# Reading the interface between a minibinder and a Mut7-C domain

The target is a Mut7-C RNAse domain-containing protein from Candidatus Methanosuratincola: MRFVADAMLGKLARWLRIIGYDTEYLPSAGDDELISAAEGGGRLLLTRDSELFRRAVRRGVPAILIKSTTIVGELSEIARTLGLKPSGETRCPLCNALLVEGGEGQGVPARGEIWECPRCRKFYWHGTHWLKINETLEASGLR

The starting binder has 64 residues: MSEEEFEIFIKSLVRFIKSSDEESKKQWAKIYINALLAQSSRDDVLEKLKKFSPEVYEFVLKYL

Co-folded model of the target and the binder:
Amino acid sequence: MRFVADAMLGKLARWLRIIGYDTEYLPSAGDDELISAAEGGGRLLLTRDSELFRRAVRRGVPAILIKSTTIVGELSEIARTLGLKPSGETRCPLCNALLVEGGEGQGVPARGEIWECPRCRKFYWHGTHWLKINETLEASGLR
Amino acid sequence: MSEEEFEIFIKSLVRFIKSSDEESKKQWAKIYINALLAQSSRDDVLEKLKKFSPEVYEFVLKYL
């Protein structure tokens, strides 16, 4: 499953990337541009905007109208609708590129698994932030 | 939603179903039906599906 998220769903887009799903986030795109990106990319449109949702449907583009205002609620809506699970991969929350294992970087803890975005060159690791991520996934029915 | 718009939308569903495994077919069916139910009654949606394609109608019923 591949996604495109409207401007209001930037946090949701980052979370979908974290659990391994290719998610386009185009905060400067207009409605027609978002619908065209969804259609051309074979992407499910995620939106909080009911007018954008109706326009997408009328053009034959699949969409979900996200009603919750919390990240746990948004993730729960998607998990329930799609039966979505973490894919076993992780994507960069900033740029959507697949993360790669390993590497040494300054300021990176020596212990635990280390991941790197090959595009933006940021490092990620399993620390206290990762524990909070797992708590959020569990609360959303994704763990 | 016009009958023409409904047909365009359901033809999109058929395309995804044809290229998908059984779990993905279920996901696409739920997405498309939930989108239609956001704009029309259940009875109206089911009637239009049955008229358009009895085969798609029978498939969708499994996931309602």

The site combines a target helix bearing Phe53, Val57 and Arg58, the following loop through Gly60 and Pro62, and a hydrophobic patch of Met1, Leu44 and Leu82. The binder meets it with its first two helices. Every structure and binding effect described here is computed, not measured.

Each trial modifies the current lead, the best design up to that point.

## Trial 1: Glu5Arg/Ser12Tyr

In the binder's first helix, Glu5 rests against target Arg58, and Ser12 hydrogen-bonds to the backbone of target Gly60. Which way does predicted binding move with Glu5Arg/Ser12Tyr?

Steeply downward, and the variant has no reliable docked position. Arginine may repel target Arg58, and tyrosine may be too bulky for a spot so close to the target's backbone. Either could be responsible.

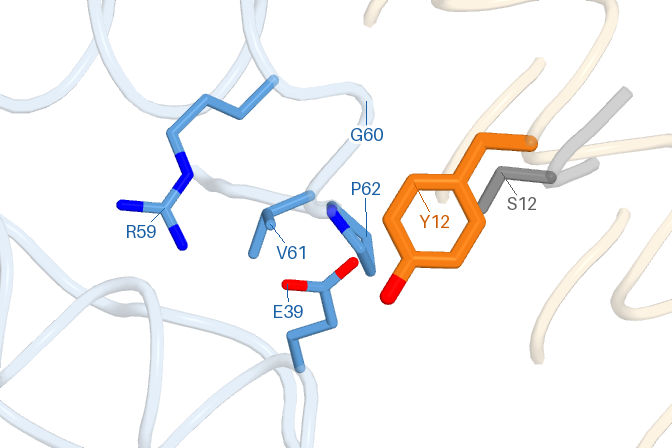
Ser12Tyr near target Arg59, Gly60 and Pro62, with the old side chain gray, the new one orange and target residues blue. Throughout, dashed lines are the polar contacts of just the one model drawn; only those that persist from model to model count as bonds in the text.

## Trial 2: Trp28Ser/Asn34His

On the second helix, Trp28 lies against target Met1 and Pro62, while Asn34 grazes target Thr81. In which direction, if any, should Trp28Ser/Asn34His shift binding?

The prediction is that it deteriorates, and the placement becomes uncertain. Losing tryptophan's broad nonpolar face is the likelier cause, although the histidine may contribute.

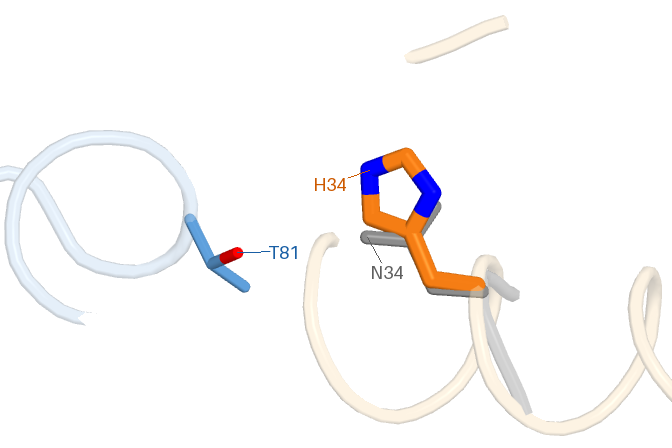
Asn34His beside target Thr81, with the variant laid onto the earlier design's pose.

## Trial 3: Ile8Arg

Ile8, in the first helix, only brushes target Arg59 and Gly60. If you tried Ile8Arg, what would you anticipate?

A predicted improvement, which makes this the current lead. Arg8 lies along both residues and hydrogen-bonds to the backbone of target Arg58, while binder Trp28 picks up target Leu44. An arginine among arginines looks unpromising, but backbone carbonyls near a helix's end are good acceptors, and this long donor apparently reaches one.

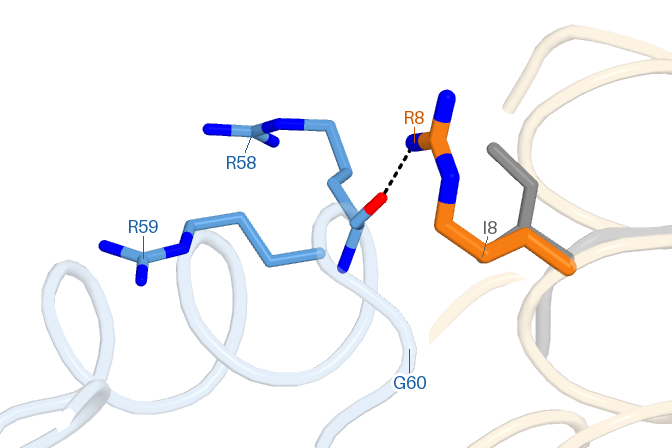
Ile8Arg with target Arg58, Arg59 and Gly60.

## Trial 4: Arg8Tyr/Gln39Trp

Arg8 holds that backbone hydrogen bond, and Gln39, on the second helix, skims target Phe53, Arg54 and Val57. Gain, loss or no change from Arg8Tyr/Gln39Trp?

A large predicted loss, with no dependable model of the complex. Tyrosine probably cannot reproduce arginine's bond, and tryptophan may crowd the target helix.

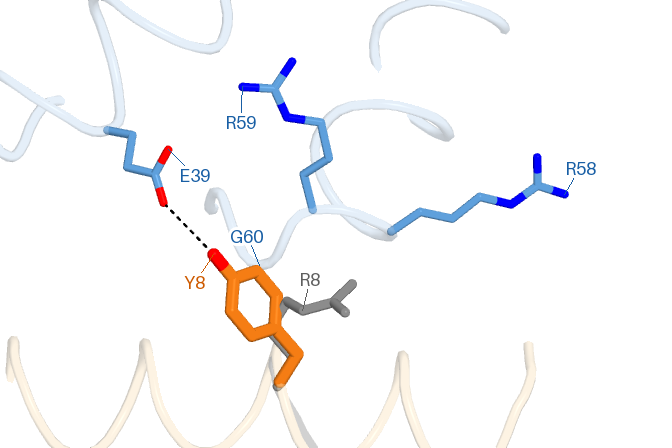
Arg8Tyr near target Arg58, Arg59 and Gly60.

## Trial 5: Glu5Asp

Glu5 sits against target Arg58. Is there any penalty for Glu5Asp, which keeps the charge and removes one methylene?

Yes, a heavy predicted one. Asp5 still touches target Arg58, and binder Ser12 and Gln39 even gain contact with target Gly60 and Phe53, respectively, so the contacts do not explain it. Aspartate's shorter reach or poorer helix propensity may matter.

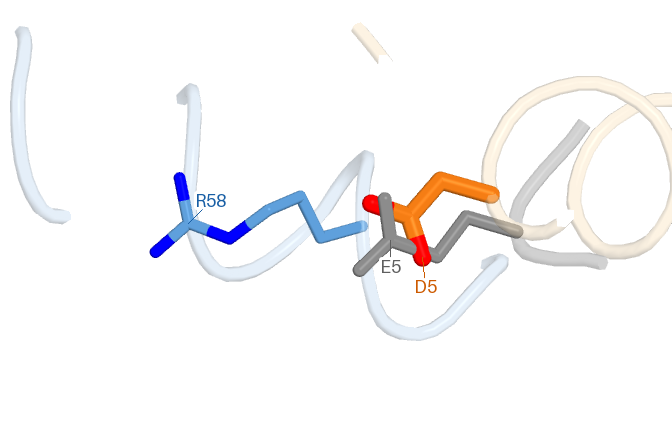
Glu5Asp beside target Arg58.

## Trial 6: Lys30Arg/Gln39Leu

Lys30, on the second helix, is at the fringe of target Thr81, and Gln39 makes only glancing contact with target Phe53, Arg54 and Val57. Would Lys30Arg/Gln39Leu be expected to raise or lower binding?

Raise it, most likely, and both mutations are carried forward. Leu39 settles onto all three residues, while Arg30 just grazes target Thr81 and Gly83. Binder Phe16 loses a contact with target Gly42, and Trp28 one with target Leu44. Leucine's fit to a largely nonpolar surface is a plausible explanation, though it is not tested alone.

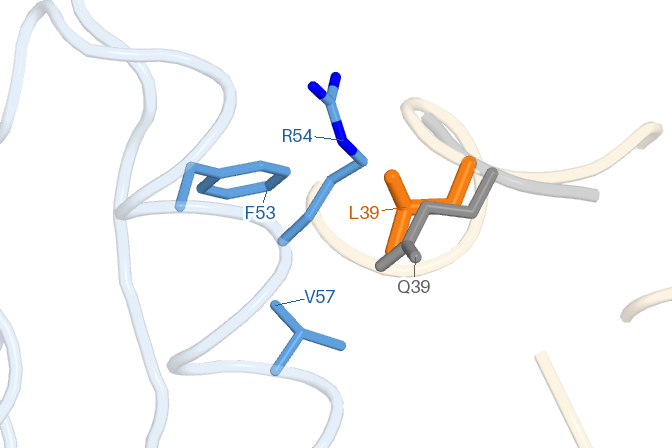
Gln39Leu with target Phe53, Arg54 and Val57.

## Trial 7: Phe9Val/Phe16Val

In the first helix, Phe9 covers target Val57, Gly60 and Pro62, and Phe16 also meets that proline. Where does Phe9Val/Phe16Val take predicted binding?

Far downward. Val9 retains only target Val57, Val16 has no lasting contact, and binder Met1, Arg8 and Gln27 each lose one. Valine is hydrophobic but short and a poor helix former, so it probably leaves the target loop uncovered.

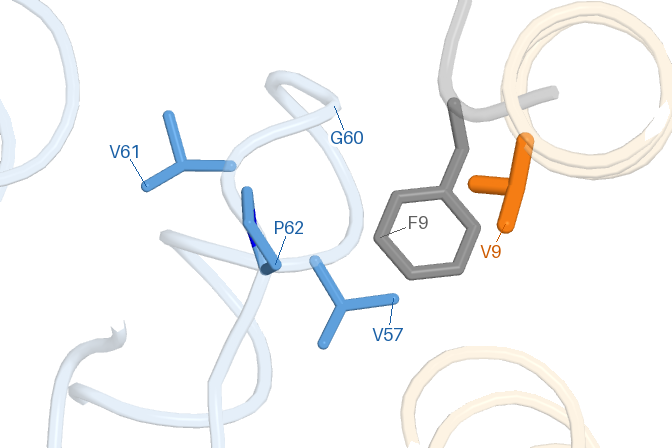
Phe9Val with target Val57, Gly60 and Pro62.

## Trial 8: Phe16Leu/Tyr32Gln

Phe16 and the second helix's Tyr32 both lean on target Pro62. For Phe16Leu/Tyr32Gln, what is the direction of any change?

Predicted binding deteriorates sharply, and no trustworthy pose emerges. Proline stacks well against aromatic rings, and removing two together may strip away too much of that support.

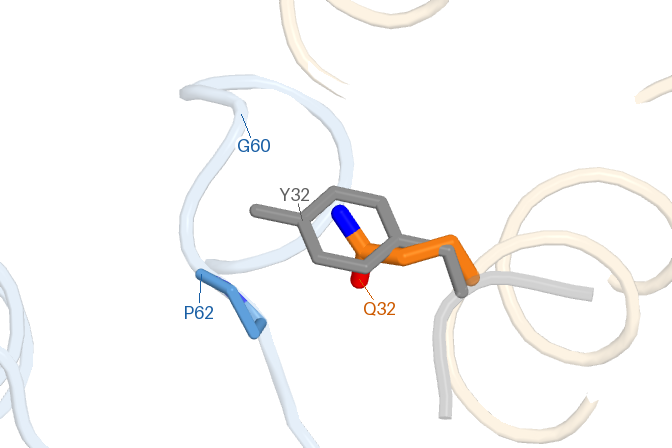
Tyr32Gln near target Gly60 and Pro62.

## Trial 9: Glu5His/Arg30Asn/Ala35Lys

Glu5 contacts target Arg58, Arg30 brushes target Thr81 and Gly83, and Ala35, on the second helix, sits against target Phe53. What would you anticipate from Glu5His/Arg30Asn/Ala35Lys?

A steep predicted decline, with the binder's position unresolved. Histidine gives up a negative charge beside an arginine, and lysine puts a long, charged chain where a methyl group fits. Both are suspects, and the asparagine cannot be cleared.

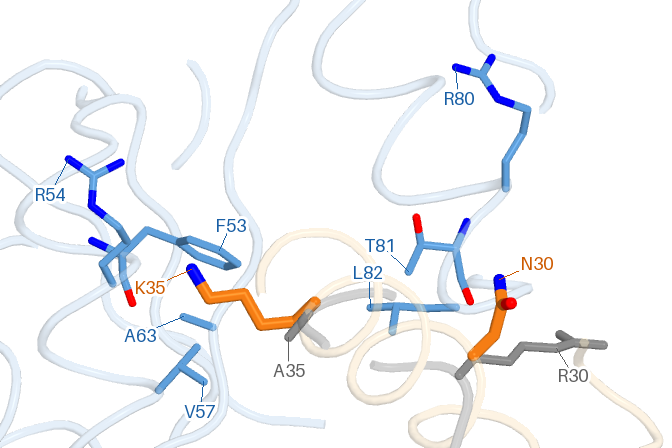
Ala35Lys and Arg30Asn near target Phe53, Val57 and Thr81, with the variant laid onto the earlier design's pose.

## Trial 10: Phe16Trp/Ala38Glu

Phe16 touches target Pro62, and Ala38, on the second helix, touches target Phe53. Does Phe16Trp/Ala38Glu bring a gain, a loss or no change?

A predicted gain, and the pair joins the current lead. Glu38 keeps the contact with target Phe53 and adds a salt bridge to target Lys67, whereas Trp16 finds no steady partner. The new charge pair is the more plausible source, though its effect is not isolated.

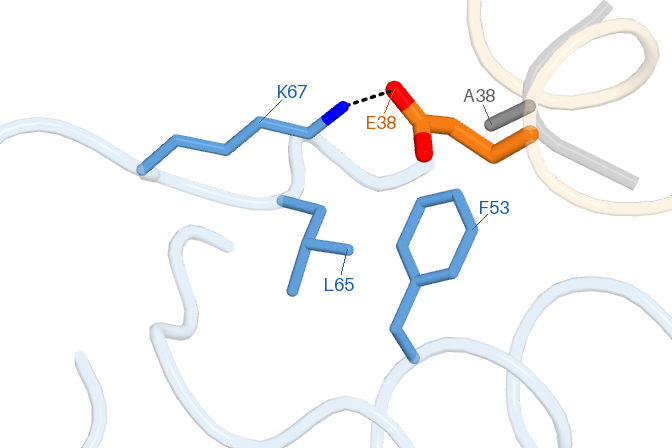
Ala38Glu with target Phe53, Leu65 and Lys67.

## Trial 11: Ile31Glu/Leu39Val

On the second helix, Ile31 nestles against target Leu44 and Leu82, and Leu39 spans target Phe53, Arg54 and Val57. Is there a price for Ile31Glu/Leu39Val?

Yes, a severe one in the prediction, which offers no credible docking. Burying a carboxylate between leucines is usually costly, and valine may fall short of the surface that Leu39 covers.

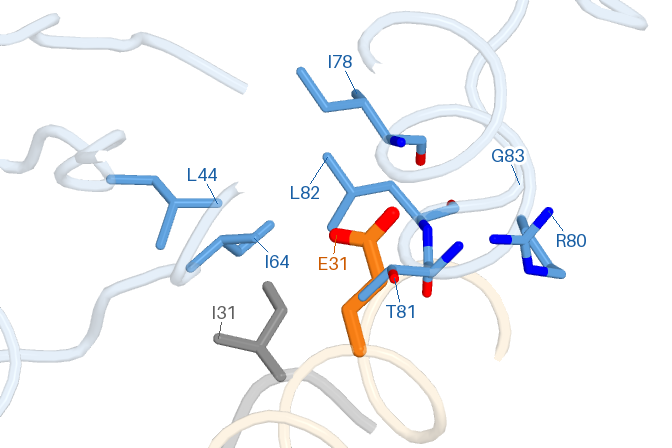
Ile31Glu near target Leu44, Thr81 and Leu82, with the variant laid onto the earlier design's pose.

## Trial 12: Arg8Gln/Tyr32Phe

Arg8 bonds to the backbone of target Arg58, and Tyr32 rests on target Pro62. Would you expect Arg8Gln/Tyr32Phe to raise or lower binding relative to the current lead?

Lower it, according to the prediction. Gln8 loses the hydrogen bond and only skims target Arg58 and Arg59. Phe32 stays on target Pro62, which binder Trp16 gains and Phe9 loses, and Ser12 closes on target Gly60. The missing bond is the likelier cause, but tyrosine's hydroxyl could matter too.

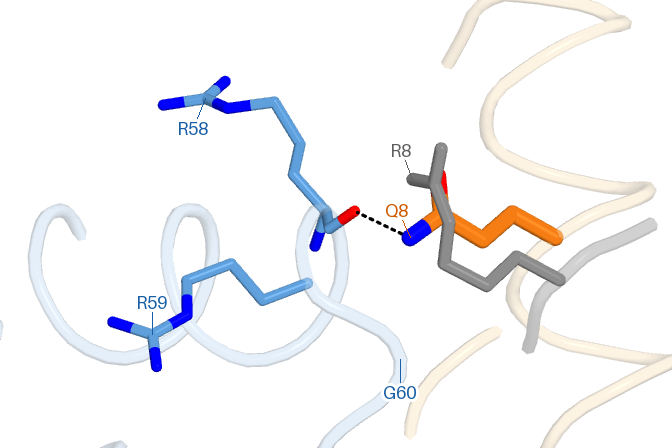
Arg8Gln with target Arg58, Arg59 and Gly60.

## Trial 13: Arg8Trp/Ile31Ser

Arg8 lies along target Arg59 and Gly60, and Ile31 meets target Leu44 and Leu82. Which way does modelled binding go with Arg8Trp/Ile31Ser?

A long way down, leaving no well-defined complex. Rigid tryptophan is unlikely to reach the backbone as arginine does, and small, polar serine would leave the leucines poorly covered.

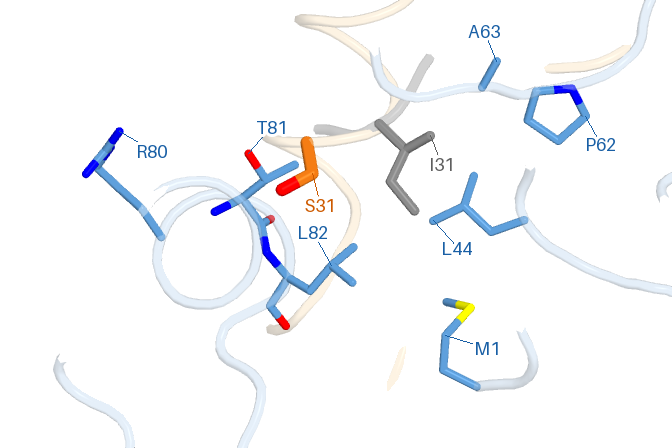
Ile31Ser near target Met1, Leu44 and Leu82, with the variant laid onto the earlier design's pose.

## Trial 14: Phe9Leu/Tyr32Gln

Phe9 spans target Val57, Gly60 and Pro62, with Tyr32 also on the proline. In which direction, if any, does Phe9Leu/Tyr32Gln move binding?

Strongly downward, as computed. Leu9 holds only target Val57, and Gln32 has no stable contact. Binder Asn34 gains target Thr81, but binder Met1 leaves target Val57 and Arg8 slips off target Arg59 and Gly60. As in trials 7 and 8, losing two rings around this loop appears to loosen the interface.

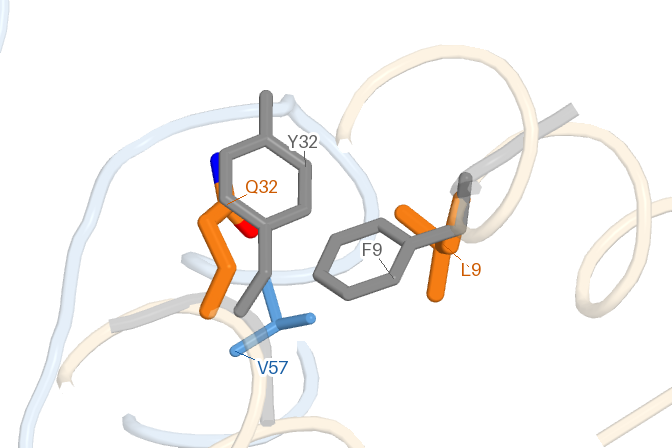
Phe9Leu and Tyr32Gln with target Val57, the old binder laid onto the new pose.

## Trial 15: Ile31Val/Ile33Val/Asp44Thr

Ile31 contacts target Leu44 and Leu82. Neither its neighbor Ile33 nor Asp44, in the binder's third helix, consistently touches the target. What outcome would you anticipate for Ile31Val/Ile33Val/Asp44Thr?

A predicted improvement, so all three are kept. Val31 retains both leucines, while Val33 and Thr44 remain out of contact. Binder Asn34 gains target Thr81, and Gln27 loses its hydrogen bond to the backbone of target Leu82. These shifts do not clearly account for the gain, but valine does preserve the nonpolar character that glutamate and serine remove.

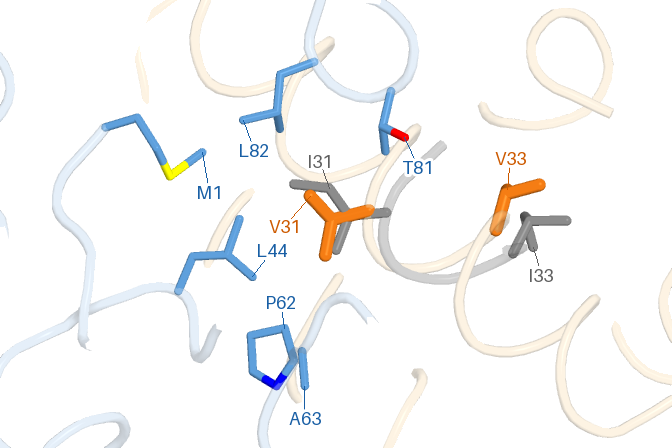
Ile31Val and Ile33Val, with target Met1, Leu44 and Leu82 drawn.

## Trial 16: Trp16Lys/Asn34Lys

Trp16 now rests on target Gly42, and Asn34 on target Thr81. Gain, loss or no change from Trp16Lys/Asn34Lys?

Essentially no predicted change, so the current lead stands. Lys34 keeps target Thr81, and Lys16 brushes target Gly42 and Pro62. Binder Gln27 regains its backbone bond and Ser12 closes on target Gly60, while Val31 loses target Leu82. Both mutated positions seem peripheral enough to accept lysine, although opposing effects could be cancelling.

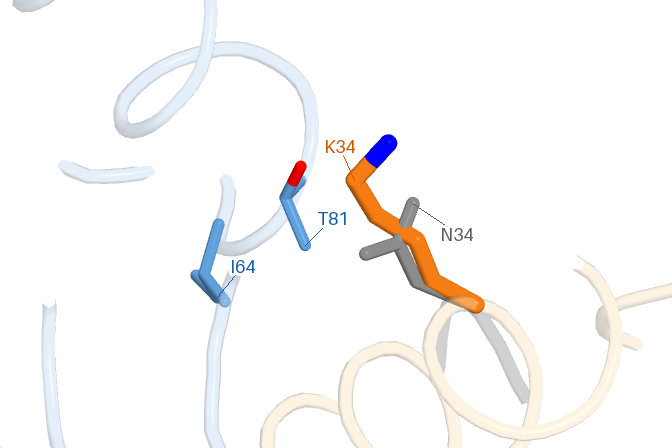
Asn34Lys near target Ile64 and Thr81.

## What the predictions favor

The best design is that of trial 15: MSEEEFERFIKSLVRWIKSSDEESKKQWARVYVNALLELSSRDTVLEKLKKFSPEVYEFVLKYL

It carries Ile8Arg, Phe16Trp, Lys30Arg, Ile31Val, Ile33Val, Ala38Glu, Gln39Leu and Asp44Thr. Its interface is modelled with confidence, and its predicted binding is far better than the starting design's.

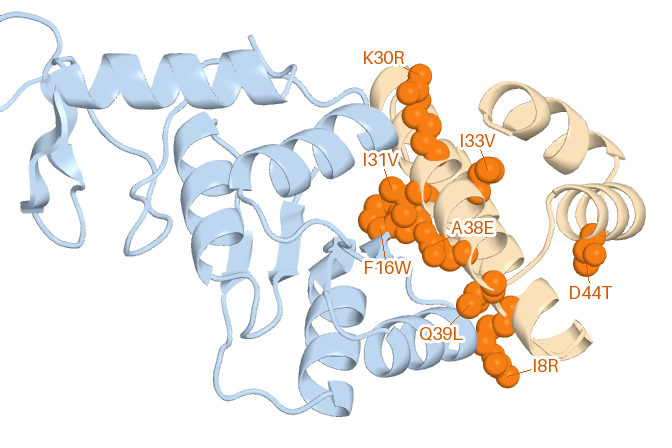
The whole final complex, with the target pale blue, the binder pale orange and side chains that differ from the start as orange spheres.

Around target Arg58, Gly60 and Pro62, the predictions favor glutamate at binder position 5, arginine at 8 and serine at 12, the last two bonding to the backbone. Aromatic rings at 9, 28 and 32 cover the proline. Only Ile8Arg and Glu5Asp are tested singly, so the other preferences are inferences from combinations.

Against target Leu44 and Leu82, the models prefer a compact hydrophobic residue, valine or isoleucine, at binder position 31. Around target Phe53 they favor alanine at 35, leucine at 39 and a glutamate at 38 that reaches target Lys67. Binder positions 16 and 34 look more permissive.

The predictions argue against shortening Glu5 or removing its charge, replacing Arg8, stripping rings from around target Pro62, putting polar residues at 31, and forcing bulk into positions 12, 35 or 39.